Researcher: The target is a HigA family addiction module antidote protein from Pseudomonadota: MVKTHGNEFRPDYAVAPGEVLGEELEVRGMTQQELAKRTGLSPNYIVSVVQAKSSITPETALKFERTLGMPADYWLNLESEYQQALPWDYE

The starting binder is a nanobody: QVQLQESGGGLVEAGGSLRLSCLGSGLDISKWKFGWFRQAPGKEREFVASIVVSLGITNYADSVKGRFTISRDNAKNTVYLQMSSLKPEDTAVYYCAGTNRTIERVWGQGTQVTVSS

Predicted complex (target, then binder):
Amino acid sequence: MVKTHGNEFRPDYAVAPGEVLGEELEVRGMTQQELAKRTGLSPNYIVSVVQAKSSITPETALKFERTLGMPADYWLNLESEYQQALPWDYE
Amino acid sequence: QVQLQESGGGLVEAGGSLRLSCLGSGLDISKWKFGWFRQAPGKEREFVASIVVSLGITNYADSVKGRFTISRDNAKNTVYLQMSSLKPEDTAVYYCAGTNRTIERVWGQGTQVTVSS
């Protein structure tokens, strides 16, 4: 469940795009290796995205759209919401 | 080794303008979210503005919308806060803060902004 908030202090409910990608691959029965093959992205990069260690770029979002049928804007909005929810954690 | 250094604070008359700078050292700002926060004497620190540098996406507190603009210059590794139409209630110490997806967090030391009536 994705939750956005205008105060920049609610990270608990922001879903990393990689979590969504991982769930989508599971539902489709597609491996990360197969996704890498179909998108032309490196397997290491795909792993890093699934693990939330790398962002989804506009180029990647377009490749996910072509491969998975989910709009590039969908991926970019998830990335935006995730990064906007990153905690400041002053104390 | 990762540091943020604010500058550009000072004394300004109401209605005036001021630009704050936040210089990053030991980090690539294009991989971070940055924010400006402020704290007036006797008050809690409050959010002012933020920018997700790679995406150019900004957010503002209602109290500063239309008067303040956050921006970045990746070549100078610097985030800015352009303040216009300043009011005495904008008087505070302004802090720059950064965070990223590996949850590294850094805060600057603050720069004083004083708006006289």

How does it sit?

Modeller: The structures and binding effects are all predictions, not measurements, and may be mistaken. Numbering runs sequentially along each chain. The nanobody surrounds the target's loop residue W88 with K33, F37, S50, A97, T99 and R105. Its K33 also hydrogen-bonds to the target backbone at Q83, Q84 and L86. From CDR2, V52, L55 and I57 cover the target's helical stretch from E79 to Q84, while R101 and R105 in CDR3 form salt bridges with target E79 and D89, respectively.

Researcher: What do L55I and N59H in CDR2 do?

Modeller: The variant scores below the starting design. Binder L55 rests against target E79 and S80, while N59 only grazes the target. Branching nearer the backbone might spoil the fit at 55, but there is no reliable pose, and neither mutation is isolated.

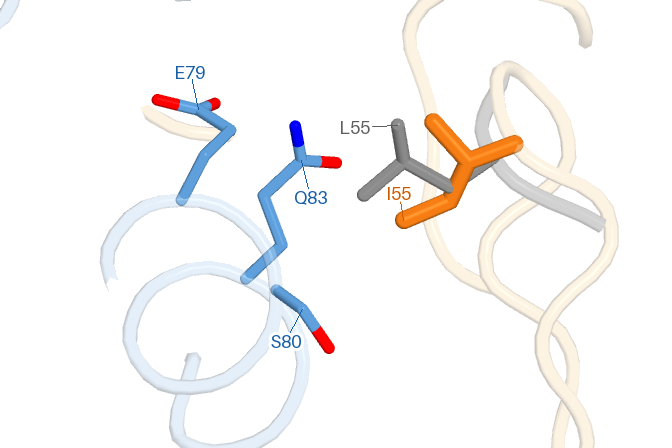
L55I overlaid on the earlier pose near target E79, S80 and Q83, with the old side chain gray, the new orange and target residues blue. These views use one predicted model apiece and draw its polar contacts as dashes; the text goes by what most predictions agree on, which may be fewer bonds.

Researcher: And G35F in CDR1?

Modeller: It is expected to reduce affinity. The glycine lies just within reach of target W88, so a phenyl ring probably takes space the tryptophan needs, though its placement is uncertain.

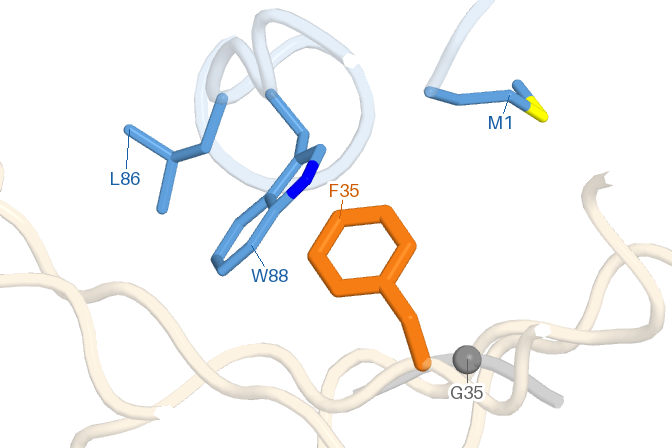
G35F with target M1, L86 and W88.

Researcher: What about S50N with N59H, both in CDR2?

Modeller: Predicted binding is weaker, with no dependable pose. Binder S50 lines the pocket for target W88, where a larger amide may fit poorly. However, N59H appears in both weaker CDR2 variants and could be responsible.

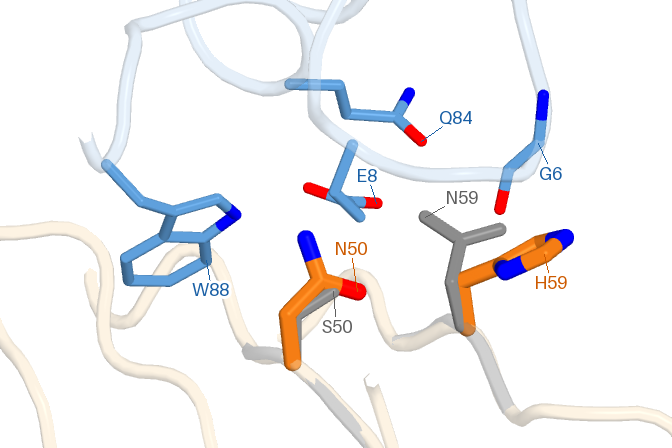
S50N and N59H overlaid on the earlier pose, with target G6, E8, Q84 and W88.

Researcher: How does the binder's S54V fare?

Modeller: It is predicted to be beneficial, and this variant becomes the parent sequence. The CDR2 serine only brushes target Q83, whereas valine packs against target T57. Its methyl groups plausibly add a small nonpolar contact.

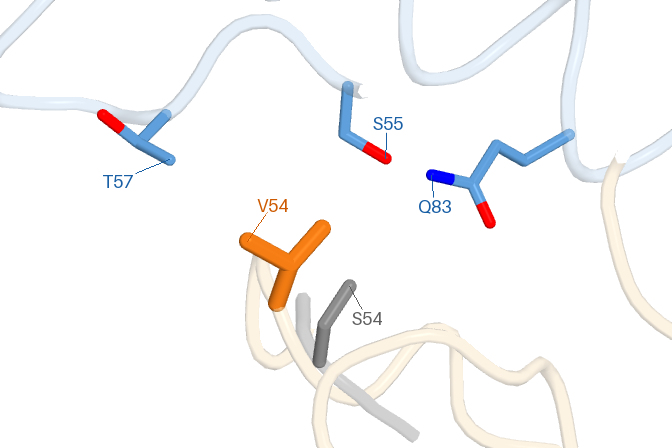
S54V with target S55, T57 and Q83.

Researcher: Suppose K33F in CDR1 comes with T99F and I103T in CDR3?

Modeller: That scores far below the parent sequence. Phenylalanine cannot reproduce the lysine's hydrogen bonds to the target backbone, and two new rings might crowd target W88. Binder I103 also contacts target G6 and P87 in the parent. Without a trustworthy pose or separate mutations, the cause stays open.

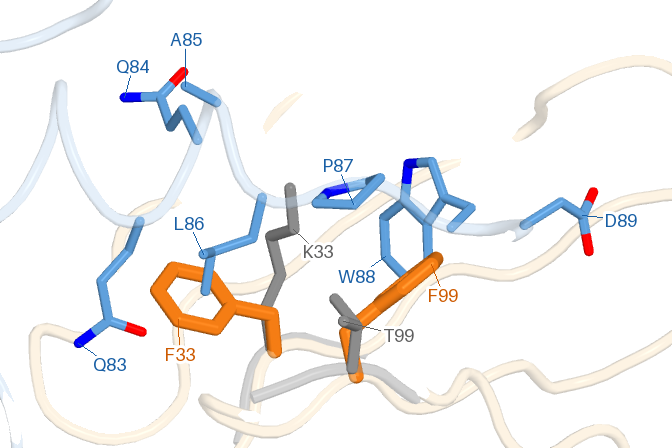
K33F and T99F overlaid on the earlier pose, along target Q83 through D89.

Researcher: And T99K alone?

Modeller: It is strongly disfavored by the calculation. The threonine sits against target L86, P87 and W88 and hydrogen-bonds to the P87 backbone. The variant cannot be placed reliably, but lysine here would approach the same stretch as binder K33, so the two positive side chains may compete.

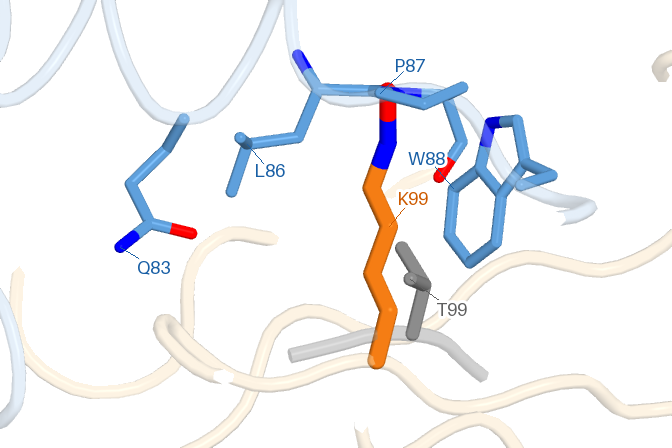
T99K with target Q83, L86, P87 and W88.

Researcher: What follows from L55N in CDR2 plus R105L in CDR3?

Modeller: The pair is predicted to be deleterious. Asparagine offers less nonpolar surface to the target helix, and leucine lacks the reach and charge of R105, which spans target P87 to Y90. Either loss could matter, and the binding geometry is unresolved.

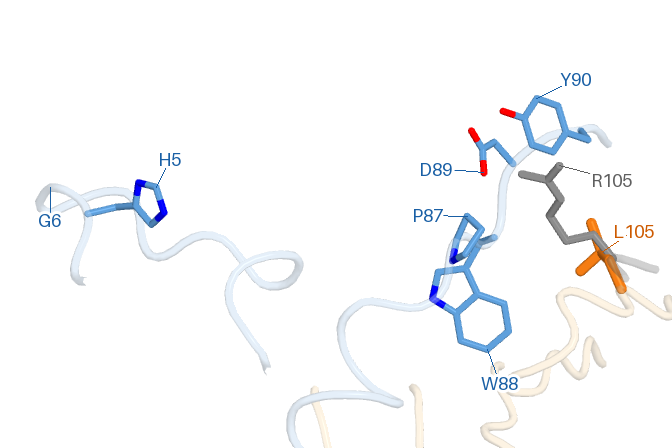
R105L with target H5, G6 and P87 through Y90.

Researcher: How about G35Q with T99D?

Modeller: Predicted binding is much weaker, and no clear pose emerges. Both positions border target W88. Glutamine may crowd it, while aspartate would bring negative charge near backbone carbonyls that prefer hydrogen-bond donors.

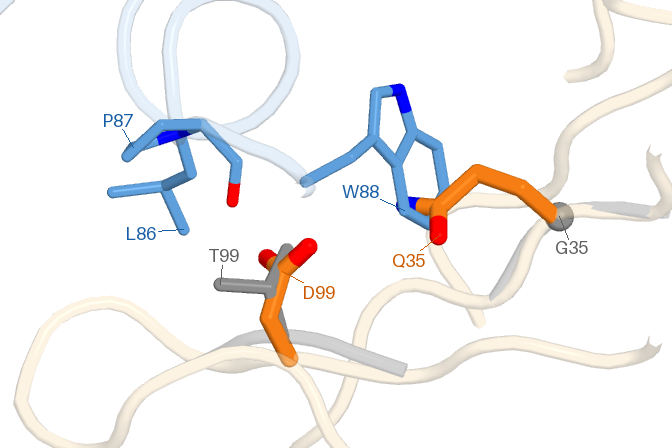
G35Q and T99D overlaid on the earlier pose, with target L86, P87 and W88.

Researcher: What of K31G in CDR1 and I103R in CDR3?

Modeller: Together they are expected to enhance affinity, and both are kept. Position 31 has no steady target contact before or after, and arginine gives up the isoleucine's packing against target G6 and P87. Binder V54 gains a contact with target S55, but the contacts do not clearly explain the improvement.

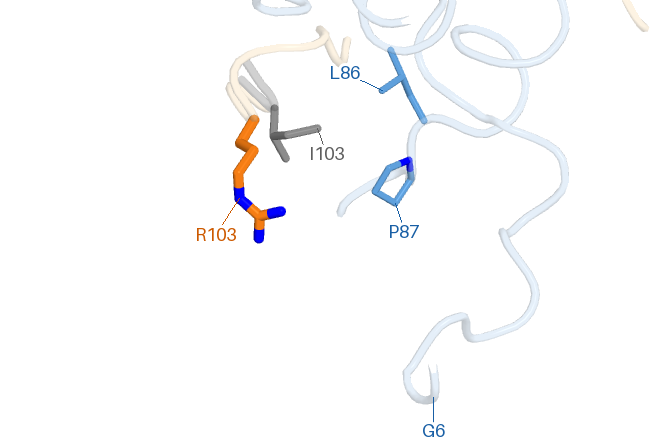
I103R with target G6, L86 and P87.

Researcher: And E104R with R105K in CDR3?

Modeller: This variant scores below the parent sequence. Neither residue at 104 engages the target steadily. K105 lies along target P87 to Y90, where this parent's arginine packs only against D89, so the broader contact does not account for the result.

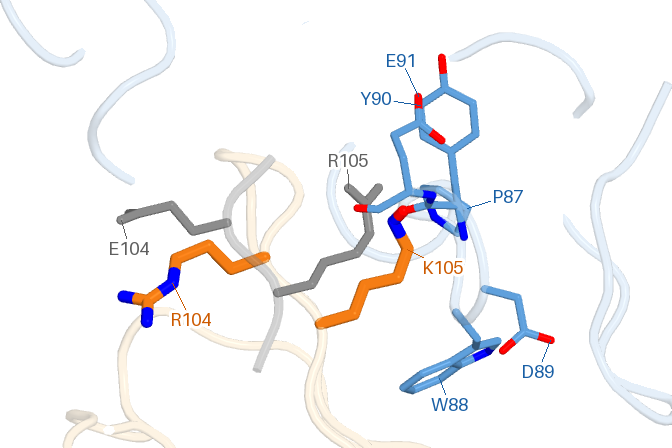
E104R and R105K with target P87 through E91.

Researcher: What happens with I57Y in CDR2, plus A97K and R105M in CDR3?

Modeller: The combination is expected to reduce affinity. Y57 meets target Q84, K97 adds bonds to the target's W88 backbone and D89 carboxylate, and M105 touches target D89 and Y90. Elsewhere CDR2 gains some contacts and loses others, and K33 loses its hydrogen bond to target Q83. Those losses, or the cost of burying lysine, may outweigh the gains.

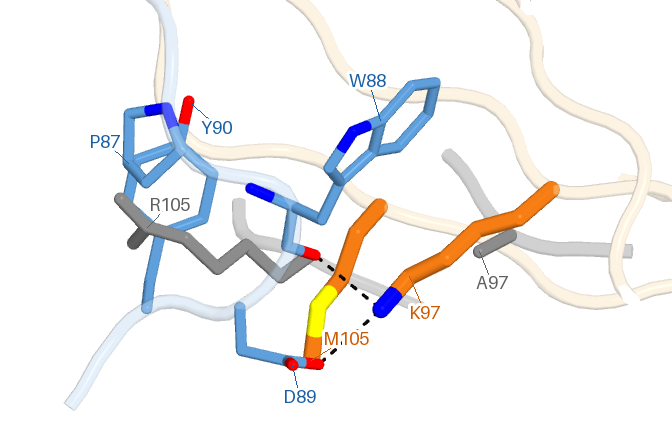
A97K and R105M with target P87 through Y90.

Researcher: What if E104R accompanies V52I in CDR2?

Modeller: Predicted binding is stronger, and both join the parent sequence. Valine packs only against target Q83, while the larger isoleucine also reaches S80 and Q84. R104 still has no steady contact, so better coverage of the helix is a plausible explanation, though V52I is not isolated.

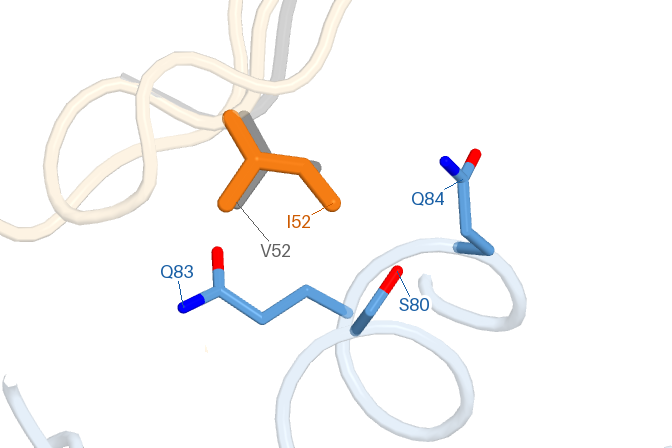
V52I with target S80, Q83 and Q84.

Researcher: How do K33I and the reversion R103I compare?

Modeller: They score far below the parent sequence, without a credible pose. R103 only skims target P87, whereas K33 bonds to the target backbone at Q83, Q84 and L86. Isoleucine probably leaves those carbonyls without a donor.

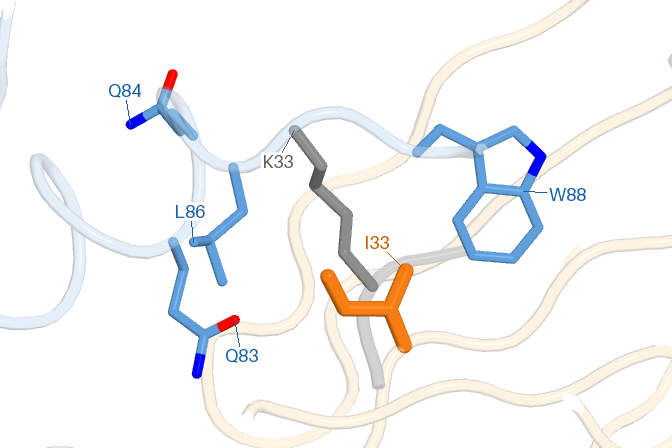
K33I with target Q83, Q84, L86 and W88.

Researcher: And S50G, L55G and N59T across CDR2?

Modeller: They are predicted to be strongly deleterious. The glycines remove side chains that touch target W88, E79 and S80, and may loosen the loop. Threonine might also miss the hydrogen bond N59 now makes to target Q84. The resulting arrangement is uncertain.

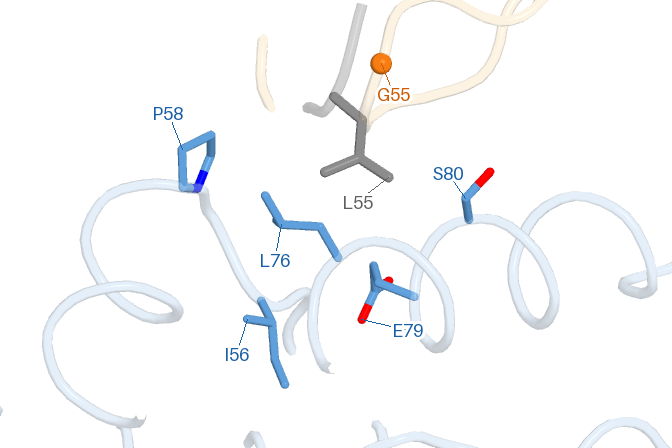
L55G with target I56, P58, L76, E79 and S80.

Researcher: What about G35E with S50L?

Modeller: The calculation heavily disfavors them and gives no settled pose. Both replace small residues beside target W88. As with the other enlargements at these positions, crowding is a reasonable inference, perhaps compounded by a buried charge.

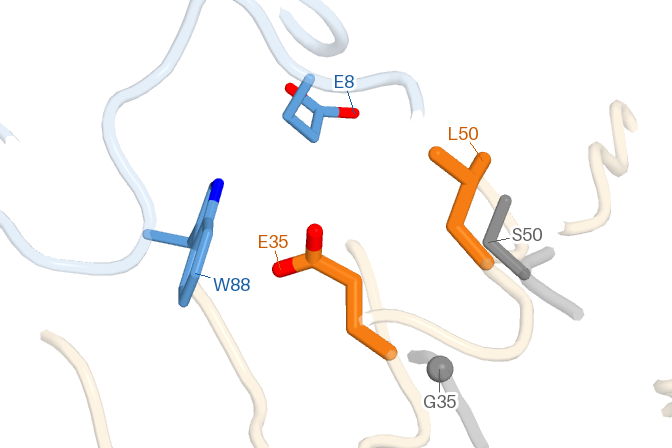
G35E and S50L with target E8 and W88.

Researcher: How does K33M fare with I57F and T99K, one mutation in each CDR?

Modeller: The variant scores above the parent sequence, and all three are kept. K99 takes over the hydrogen bonds to the target backbone at Q83, Q84 and L86, while M33 packs against target Q83, Q84 and W88. F57 rests on target S80, which isoleucine only grazed. The threonine's bond to target P87 goes, as does packing by S50 on target W88 and I52 on target Q84. Since T99K is strongly disfavored with K33 present, this site seems to accept one lysine from either position, though F57 may contribute too.

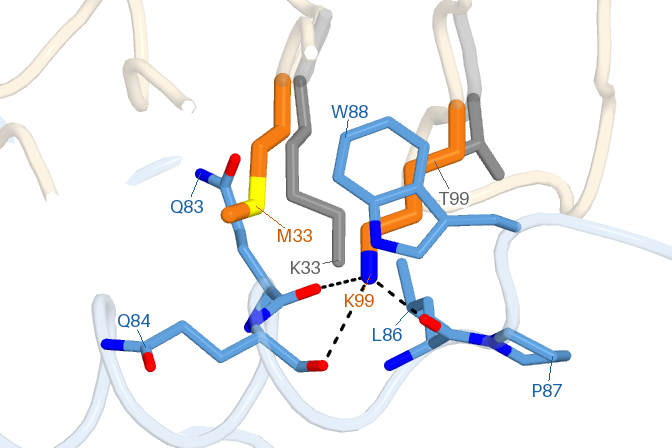
K33M and T99K with target Q83, Q84, L86, P87 and W88.

Researcher: Which design is best overall?

Modeller: That variant, which scores far above the start and has a confidently predicted interface. It carries K31G, K33M, V52I, S54V, I57F, T99K, I103R and E104R: QVQLQESGGGLVEAGGSLRLSCLGSGLDISGWMFGWFRQAPGKEREFVASIIVVLGFTNYADSVKGRFTISRDNAKNTVYLQMSSLKPEDTAVYYCAGKNRTRRRVWGQGTQVTVSS

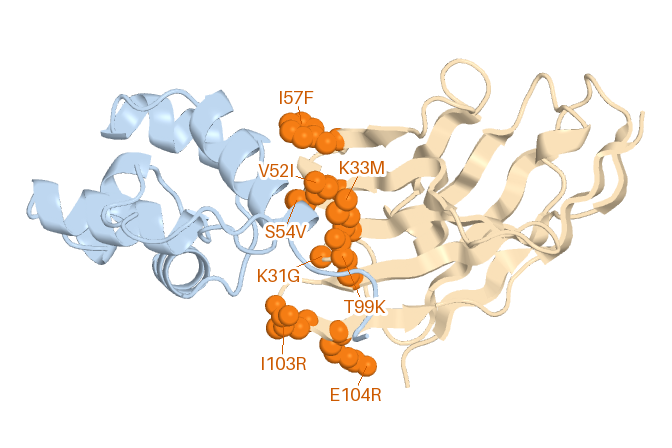
The whole final complex, with the target pale blue, the binder pale orange and side chains that differ from the start as orange spheres.

Researcher: What does this target want from a binder?

Modeller: The predictions favor a single lysine donating hydrogen bonds to the target backbone at Q83, Q84 and L86, supplied in the best design by K99 alongside M33. Target W88 wants a roomy pocket, lined by binder M33, F37, A97, K99 and W107, with 35 and 50 kept small. Hydrophobic side chains at binder 52, 54, 55 and 57 cover target T57 and the helix around S80. Binder R101 and R45 pair with target E79 and D89, respectively, and R105 follows the target loop from P87 to Y90.

The predictions disfavor bulk at 35 or 50, and lysine at both 33 and 99 or at neither. Variants replacing binder L55 or R105 also score lower, although always with other mutations present.